# Designing an antibody Fv against a Roadblock/LAMTOR2 protein

The target is a Roadblock/LAMTOR2 domain-containing protein from Streptomyces nanshensis.

Target sequence: MNWVMDNLTQEKGVMHAVLLSGDGLKLAHSNTLTCYTDGCRHKSESACPQAGADRLAAKASGINSLARVSEHEFPGAADLKPRKVMVDLDGHTLLVFSGAARSSVVVFLEAEFTSAEVSVATSATIKVINGLREKLSARERTDHPRRS

Starting Fv, numbered sequentially along each chain: VH: DVQLQESGPSLVKPSQTLSLTCSVTGDSITSYSWSWIRKFPGNRLEYMGYVDRGGNTNYNPSLKSRISITRDTSKNQYYLDLNSVTTEDTATYYCANRNGAYWGQGTLVTVSA VL: DIVLTQSPATLSVTPGNSVSLSCRASQSVSFELHWYQQKSHESPRLLIKAADTRMSGIPSRFSGSGSGTDFTLSINSVETEDFGMYFCQQSDTPSLTFGGGTKLEIK

The predicted pose of the binder on its target:
């Protein structure tokens, strides 16, 4: 799964990608995330990218939680679910996309919200989500009805 | 805008190390993951490996014992070292970014005594 | 390793006609299948990424379709500049792999 997140960072402007579970735990991350401490000496070790991914995951989980609560603010909309949250950070864009089993894919870009880079990254992320949906659905069926 | 150029020897003797350089202009080498790909006689392409933006590598298992891909961010270059070459390593070698948007022109390397 | 099998190996076509090139993966690669063109004495050129997304500057006569294990590159109304080699490549699973190629040649 880290490989899949790394594939997203191959799109122009995409700096980081993280996969979250429905309860906000990080399931996978791109190898592009770093420790915030001072150019971490463990750059070649998985621990530094993991720490950076954990921080991004925590922020994105908080954003998702607020988006889910806001659905209660609309009359007759109690069954609505957020599909995408976009945060425009002036020269940077944070995207949080809903996936299967309440999972989420988080993409952080160094690109303007209106740019072609954000549009391309959105399409790429939707394809990743659809591919993950197929894999996760197959795993759920295998785990539940039978175990080989 | 982004341009890649391979450089290195066109002839290498068996058992030696094949060393190639890819020079990148138009963007920083830290903006992408960078690959080496080769084309054998007969039009077969082989993905040799890549180095990602964090400096981590992924190599084709068939080459893993012989291949090294490194980079020098101060020179905006990345490198291929392929050890213990044989005539089967004769190919055109390309540098490219991992997603295939940018390619060098390729360099033919012949391995012969 | 994921094996990509391209068929046919050679495809002869009269300019103006349409063709389809096939790529079959040994296991699912989801949408992570890409198409390249390589003309004589040129570097490979990415045409279609992620099964169906045409790259900027690629003529609309090129289109891709498929997911999972079966993928198709279609060229509507082949032009003389389209002759050359076509390769599929997968990025779903390490190690990255190419198909064996299809040569598109004039009939």
């Amino acid at each position: 799964m880290n490989w899949v997140m790394d594939n997203l960072t191959q799109e122009k402007g995409v700096m980081h990608a993280v996969l979250l579970s429905g309860d906000g735990l990080k399931l996978a991350h791109s190898n592009t995330l770093t420790c915030y401490t001072d150019g971490c000496r463990h750059k070649s070790e998985s621990a530094c990218p993991q720490a950076g991914a954990d921080r991004l995951a925590a922020k994105a989980s908080g954003i998702n939680s607020l988006a889910r609560v806001s659905e209660h603010e609309f009359p007759g909309a109690a069954d609505l679910k957020p599909r995408k949250v976009m945060v425009d950070l002036d020269g940077h864009t944070l995207l949080v996309f809903s996936g299967a089993a309440r999972s989420s894919v988080v993409v952080f870009l160094e690109a303007e919200f209106t740019s072609a880079e954000v549009s391309v990254a959105t399409s790429a992320t939707i394809k990743v989500i659809n591919g993950l949906r197929e894999k996760l659905s197959a795993r759920e069926r295998t785990d539940h009805p039978r175990r080989s | 805008d982004v341009q890649l150029q391979e450089s290195g020897p066109s002839l290498v003797k068996p058992s030696q190390t094949l060393s190639l350089t890819c020079s990148v202009t138009g963007d920083s080498i830290t903006s992408y993951s960078w690959s080496w790909i080769r084309k054998f006689p007969g039009n077969r392409l082989e993905y040799m490996g890549y180095v990602d933006r964090g400096g981590n590598t992924n190599y084709n298992p068939s080459l893993k014992s012989r291949i090294s891909i490194t980079r020098d961010t101060s020179k905006n270059q990345y490198y291929l070292d392929l050890n213990s070459v044989t005539t089967e390593d004769t190919a055109t070698y390309y540098c490219a970014n991992r997603n295939g948007a940018y390619w060098g022109q390729g360099t033919l390397v012949t391995v012969s005594a | 390793d994921i094996v990509l099998t391209q068929s046919p190996a050679t495809l002869s076509v009269t300019p103006g006609n349409s063709v389809s090139l096939s790529c079959r993966a040994s296991q699912s690669v989801s949408f992570e299948l890409h198409w390249y063109q390589q003309k004589s004495h040129e570097s490979p050129r990415l045409l279609i990424k992620a099964a169906d997304t045409r790259m900027s500057g690629i003529p609309s006569r090129f289109s891709g379709s498929g997911s999972g294990t079966d993928f198709t590159l279609s060229i509507n109304s082949v032009e003389t500049e389209d002759f050359g080699m076509y390769f599929c490549q997968q990025s779903d699973t390490p190690s990255l792999t190419f198909g064996g190629g299809t040569k598109l040649e004039i009939k």

All structures and binding outcomes here are computed predictions, not assay results.

## Variant 1

Is tryptophan in place of VL Asp52, with valine in place of VL Pro94, neutral for binding?

No, it is predicted to be highly detrimental. In the starting design, Asp52 in CDR-L2 forms a salt bridge with target Lys127, and Pro94 in CDR-L3 rests against target Trp3. Tryptophan cannot supply that negative charge, but the variant has no reliable modelled pose, so its contacts are unknown. The starting sequence remains the working design.

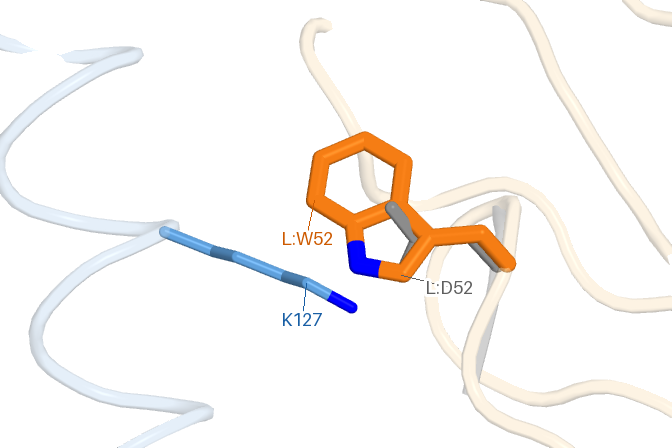
Tryptophan in place of VL Asp52 near target Lys127, overlaid on the earlier pose, with the old side chain gray, the new one orange and target residues blue. The close-ups each come from a single predicted structure, whose polar contacts are dashed; the text follows the consensus of the predictions, so the two can differ.

## Variant 2

Is phenylalanine in place of VH Tyr50, with tyrosine in place of VL Glu32, an upgrade?

Yes, a predicted upgrade. Phe50 in CDR-H2 lies against target Trp3, as tyrosine did. Tyr32 in CDR-L1 brushes target Asn7 and Val128, as glutamate did, and also Val4, while VL Phe31 gains packing against that same Val128. Shedding a hydroxyl and a charge may suit these greasy surfaces. Both changes enter the working design.

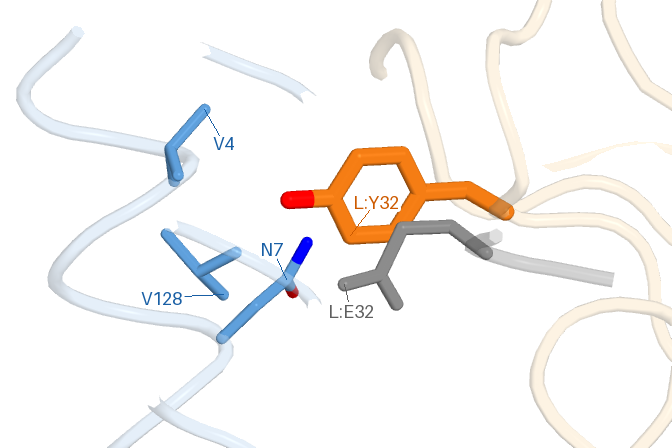
Tyrosine in place of VL Glu32, with target Val4, Asn7 and Val128.

## Variant 3

What happens to binding with aspartate in place of VH Ser33 and proline in place of VH Gly54?

It is predicted to go up. Asp33 in CDR-H1 keeps serine's hydrogen bond to target Gln10 and adds packing and a backbone hydrogen bond. Gly54 in CDR-H2 had no stable contact, whereas proline meets target Asn31 and Tyr36, bonding to the latter through backbone. These gains apparently outweigh losing the links from VH Arg98 to target Asp6 and VL Thr53 to target Lys127. Both changes are kept.

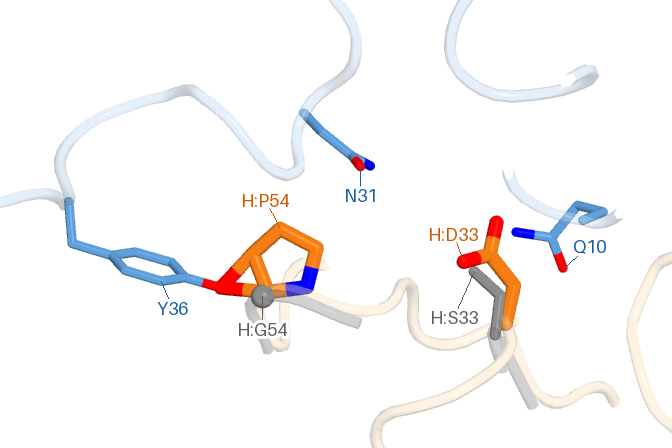
Aspartate in place of VH Ser33 and proline in place of VH Gly54, with target Gln10, Asn31 and Tyr36.

## Variant 4

How do glycine in place of VH Asn99 and leucine in place of VL Asp92 alter recognition of the target?

Predicted recognition worsens. Asn99 in CDR-H3 packs against target Gln10 and hydrogen-bonds to its backbone, but glycine hardly reaches it. In CDR-L3, Leu92 loses aspartate's backbone hydrogen bond to target Trp3. Either loss could matter, and neither change is kept.

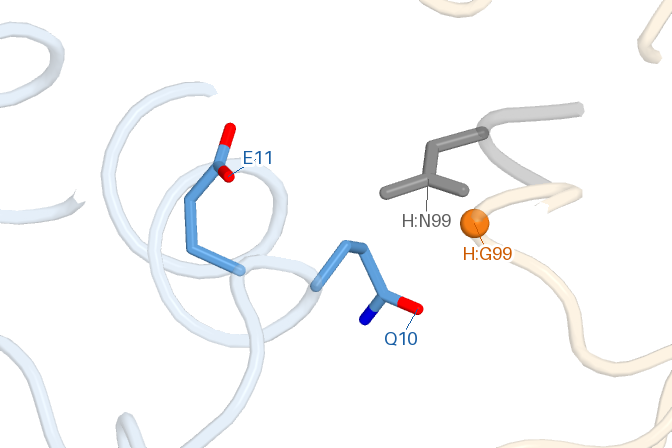
Glycine in place of VH Asn99, with target Gln10 and Glu11.

## Variant 5

Can I order leucine in place of VH Gly55 and tyrosine in place of VH Asn56 without worrying about losing binding?

No, predicted binding drops. Both original CDR-H2 residues merely graze target Tyr36. Leucine does no more, while tyrosine packs against target Asn31, Thr34 and Tyr36. However, neighbouring VH Arg53 and Pro54 lose packing on target Thr32 and Tyr36, respectively, suggesting that the added bulk shifts the loop. The working design stands.

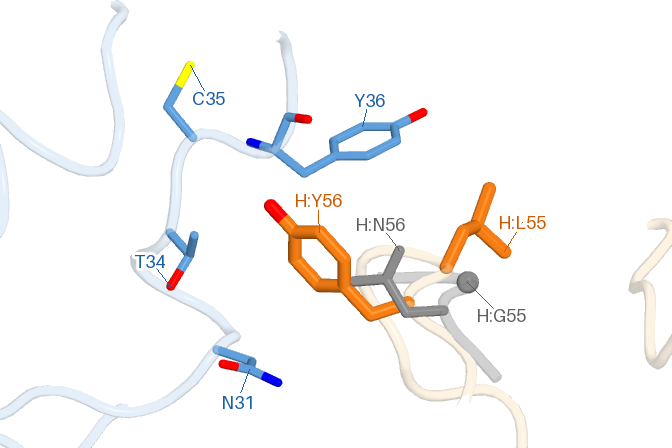
Tyrosine in place of VH Asn56 and leucine in place of VH Gly55, with target Asn31, Thr34, Cys35 and Tyr36.

## Variant 6

Could tyrosine in place of VH Pro54, with glutamate in place of VL Pro94, weaken the interaction?

Yes, it is predicted to weaken it. Tyr54 trades proline's contacts with target Asn31 and Tyr36 for packing on Thr32, and VH Asp52 loses its hydrogen bond to target Asn31. Glu94 still meets target Trp3, but puts a charge beside its ring. Proline's rigidity may help shape either loop, and both prolines stay.

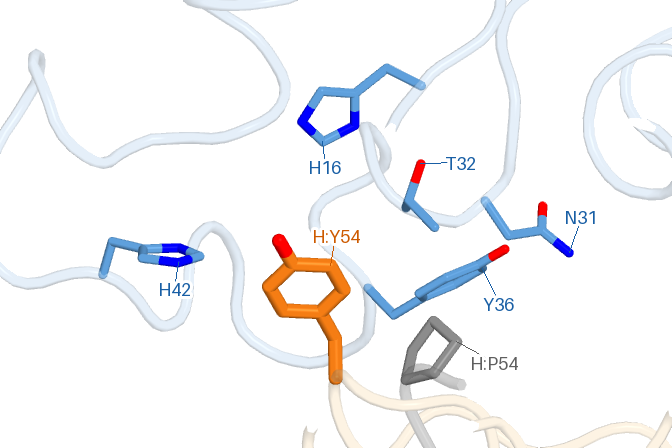
Tyrosine in place of VH Pro54, with target His16, Asn31, Thr32, Tyr36 and His42.

## Variant 7

Is leucine in place of VH Phe50, with valine in place of VL Asp52, neutral for binding?

No, it is expected to be strongly detrimental. Leucine only skims target Trp3, where the broader phenylalanine ring packed, and valine gives up the salt bridge to target Lys127. Both helical contact sites suffer at once, so the blame cannot be divided. Neither change is kept.

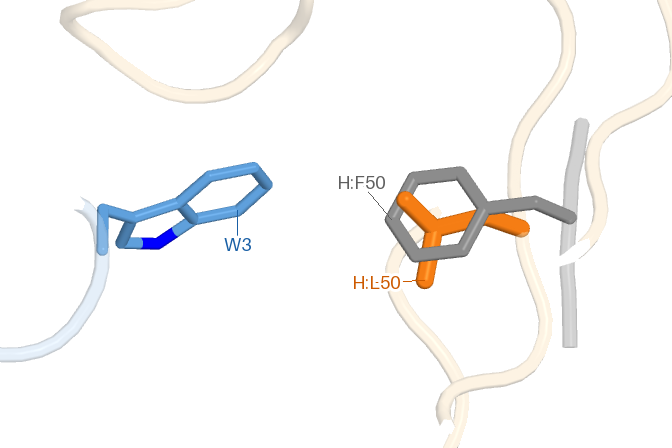
Leucine in place of VH Phe50, with target Trp3.

## Variant 8

Is serine in place of VH Asp33, with aspartate in place of VH Asn56, an upgrade?

No, a large predicted downgrade. Serine retains a hydrogen bond to target Gln10 but loses aspartate's packing and backbone bond, while Asp56 loses asparagine's faint touch on target Tyr36. The looser hold on Gln10 is a plausible cause, though the new charge could contribute. The working design is unchanged.

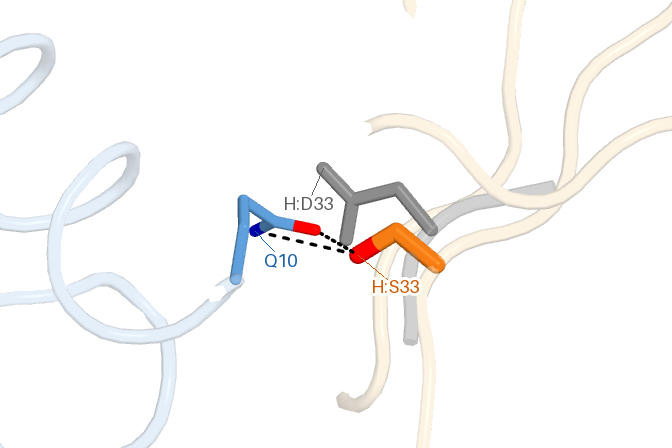
Serine in place of VH Asp33, with target Gln10.

## Variant 9

What happens to binding with glycine in place of VH Asp33 and leucine in place of VH Arg98?

It is predicted to fall sharply. Glycine keeps only the backbone hydrogen bond to target Gln10. Arg98 in CDR-H3 packs against target Trp3 and Gln10 and hydrogen-bonds to Asn7. Leucine, shorter and nonpolar, keeps just the Gln10 packing. Both changes probably loosen the grip on this helix, and both are discarded.

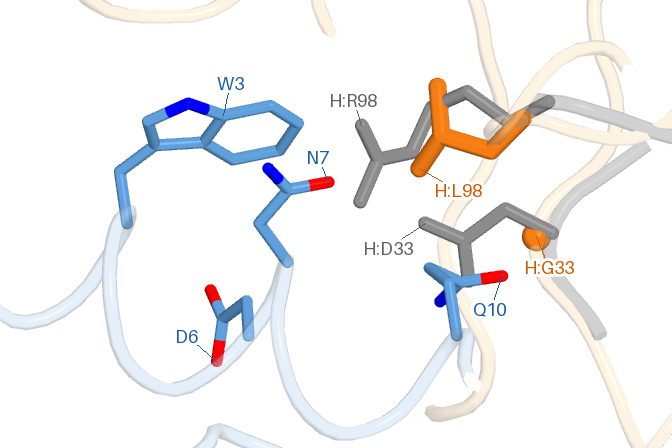
Leucine in place of VH Arg98 and glycine in place of VH Asp33, with target Trp3, Asp6, Asn7 and Gln10.

## Variant 10

How do tyrosine in place of VH Phe50 and isoleucine in place of VL Thr53 alter recognition?

Predicted recognition worsens greatly. Tyrosine packs against target Trp3 just as phenylalanine does, and Ile53 in CDR-L2 packs against target Lys127, which threonine only brushes. These contacts do not explain the decline. Neither change is carried forward.

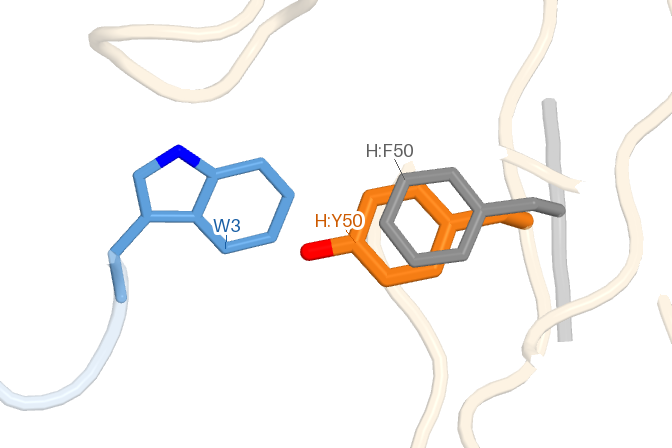
Tyrosine in place of VH Phe50, with target Trp3.

## Variant 11

Can I order glycine in place of VH Asn56, tyrosine in place of VH Asn58 and tyrosine in place of VL Asp92 without worrying about losing binding?

Yes, binding is predicted to improve. Gly56 gives up a faint touch on target Tyr36, and neither residue at CDR-H2 position 58 makes lasting contact. Tyr92 preserves the backbone hydrogen bond to target Trp3. Elsewhere, VH Tyr32 gains packing on target Lys12 and VL Thr53 regains its bond to target Lys127, although VL Leu96 loses packing on target Trp3. The benefit may therefore be indirect. All three changes join the working design.

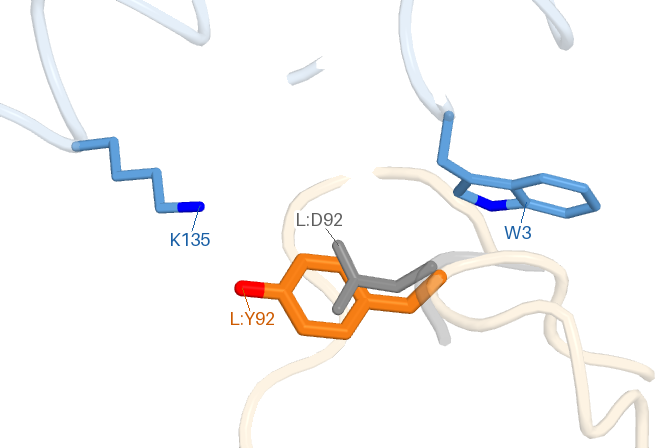
Tyrosine in place of VL Asp92, with target Trp3 and Lys135.

## Variant 12

Could asparagine in place of VH Ser31, with tyrosine in place of VL Asp52, weaken the interaction?

Yes, it is predicted to weaken it severely. Asn31 in CDR-H1 loses serine's light contact with target Thr9, and adjacent VH Tyr32 comes away from target Gln10 and Lys12. VL Tyr52 only grazes target Lys127. As in variants 1 and 7, losing this salt bridge is a likely cost, though never tested alone. Both changes are dropped.

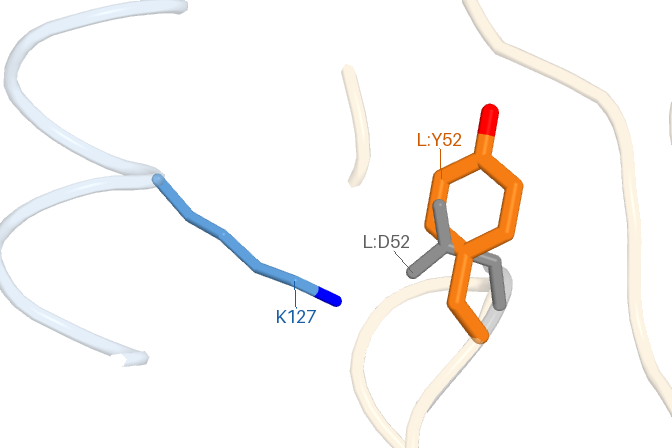
Tyrosine in place of VL Asp52, with target Lys127.

## Variant 13

Is arginine in place of VH Pro54, with threonine in place of VL Ser91, neutral for binding?

No, it is predicted to be detrimental. Arginine reaches target Thr34 and Tyr36 but abandons proline's packing on Asn31. Thr91 in CDR-L3 keeps the backbone hydrogen bond to target Trp3 and adds one to Asn7. Meanwhile, VH Tyr32 loses its packing on target Gln10 and Lys12, and VH Asp33 its backbone bond to that glutamine, which may outweigh the gains. The working design stands.

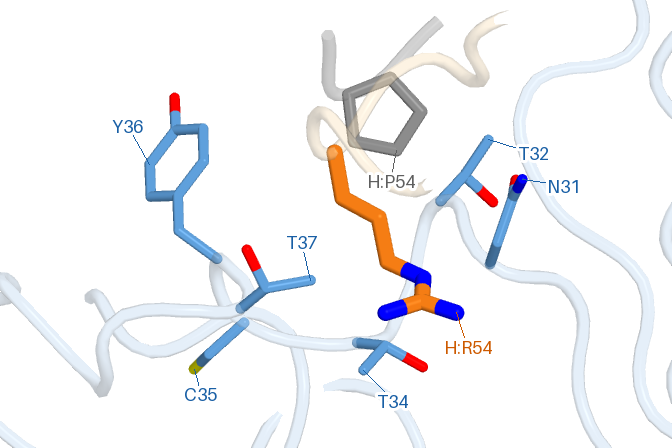
Arginine in place of VH Pro54, with target Asn31, Thr32, Thr34, Cys35, Tyr36 and Thr37.

## Variant 14

Is leucine in place of VH Tyr32, with lysine in place of VH Arg98, an upgrade?

No, a predicted downgrade. Lysine reproduces arginine's contacts with target Trp3, Asn7 and Gln10. Leucine in CDR-H1 still meets target Gln10 but lacks tyrosine's packing on Lys12. That points to the missing ring, without clearing lysine. Neither change is kept.

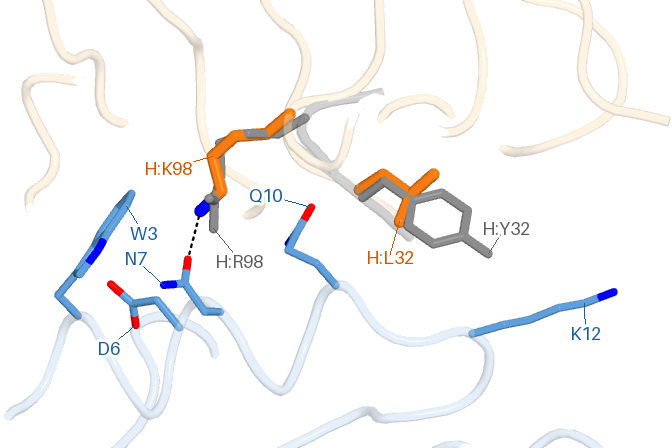
Lysine in place of VH Arg98 and leucine in place of VH Tyr32, with target Trp3, Asp6, Asn7, Gln10 and Lys12.

## What the target wants

Variant 11 is the best design, predicted to bind far better than the start and modelled with a confident interface. It carries new residues at VH Asp33, Phe50, Pro54, Gly56 and Tyr58, and VL Tyr32 and Tyr92.

Final sequence: VH: DVQLQESGPSLVKPSQTLSLTCSVTGDSITSYDWSWIRKFPGNRLEYMGFVDRPGGTYYNPSLKSRISITRDTSKNQYYLDLNSVTTEDTATYYCANRNGAYWGQGTLVTVSA VL: DIVLTQSPATLSVTPGNSVSLSCRASQSVSFYLHWYQQKSHESPRLLIKAADTRMSGIPSRFSGSGSGTDFTLSINSVETEDFGMYFCQQSYTPSLTFGGGTKLEIK

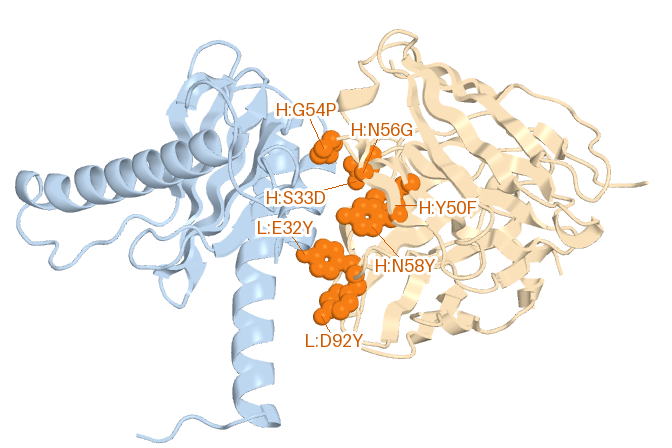
The final complex, with the target pale blue, the binder pale orange and side chains that differ from the start as orange spheres.

On the target's N-terminal helix, the predictions favor surrounding Trp3 with rings from VH Phe50 and VL Pro94, backed by backbone hydrogen bonds at VL positions 91 and 92. Target Gln10 suits the hydrogen-bonding VH Asp33 and Asn99, while the long VH Arg98 spans target Trp3, Asn7 and Gln10. An aromatic at VH 32 extends the contact to target Lys12.

Target Lys127 appears to want a negative charge at VL 52, a polar neighbour at VL 53 and packing from VL Phe31. Framework VL Lys49 pairs with target Glu11. Around target Asn31 and Thr32, the predictions favor VH Asp52, Arg53 and a compact Pro54, followed by glycines.

Since changes always came in groups, these preferences are inferences. The predictions argue against removing the Lys127 salt bridge, trimming side chains around target Trp3 and Gln10, and adding bulk at VH 54 to 56, where new contacts come at the expense of existing ones.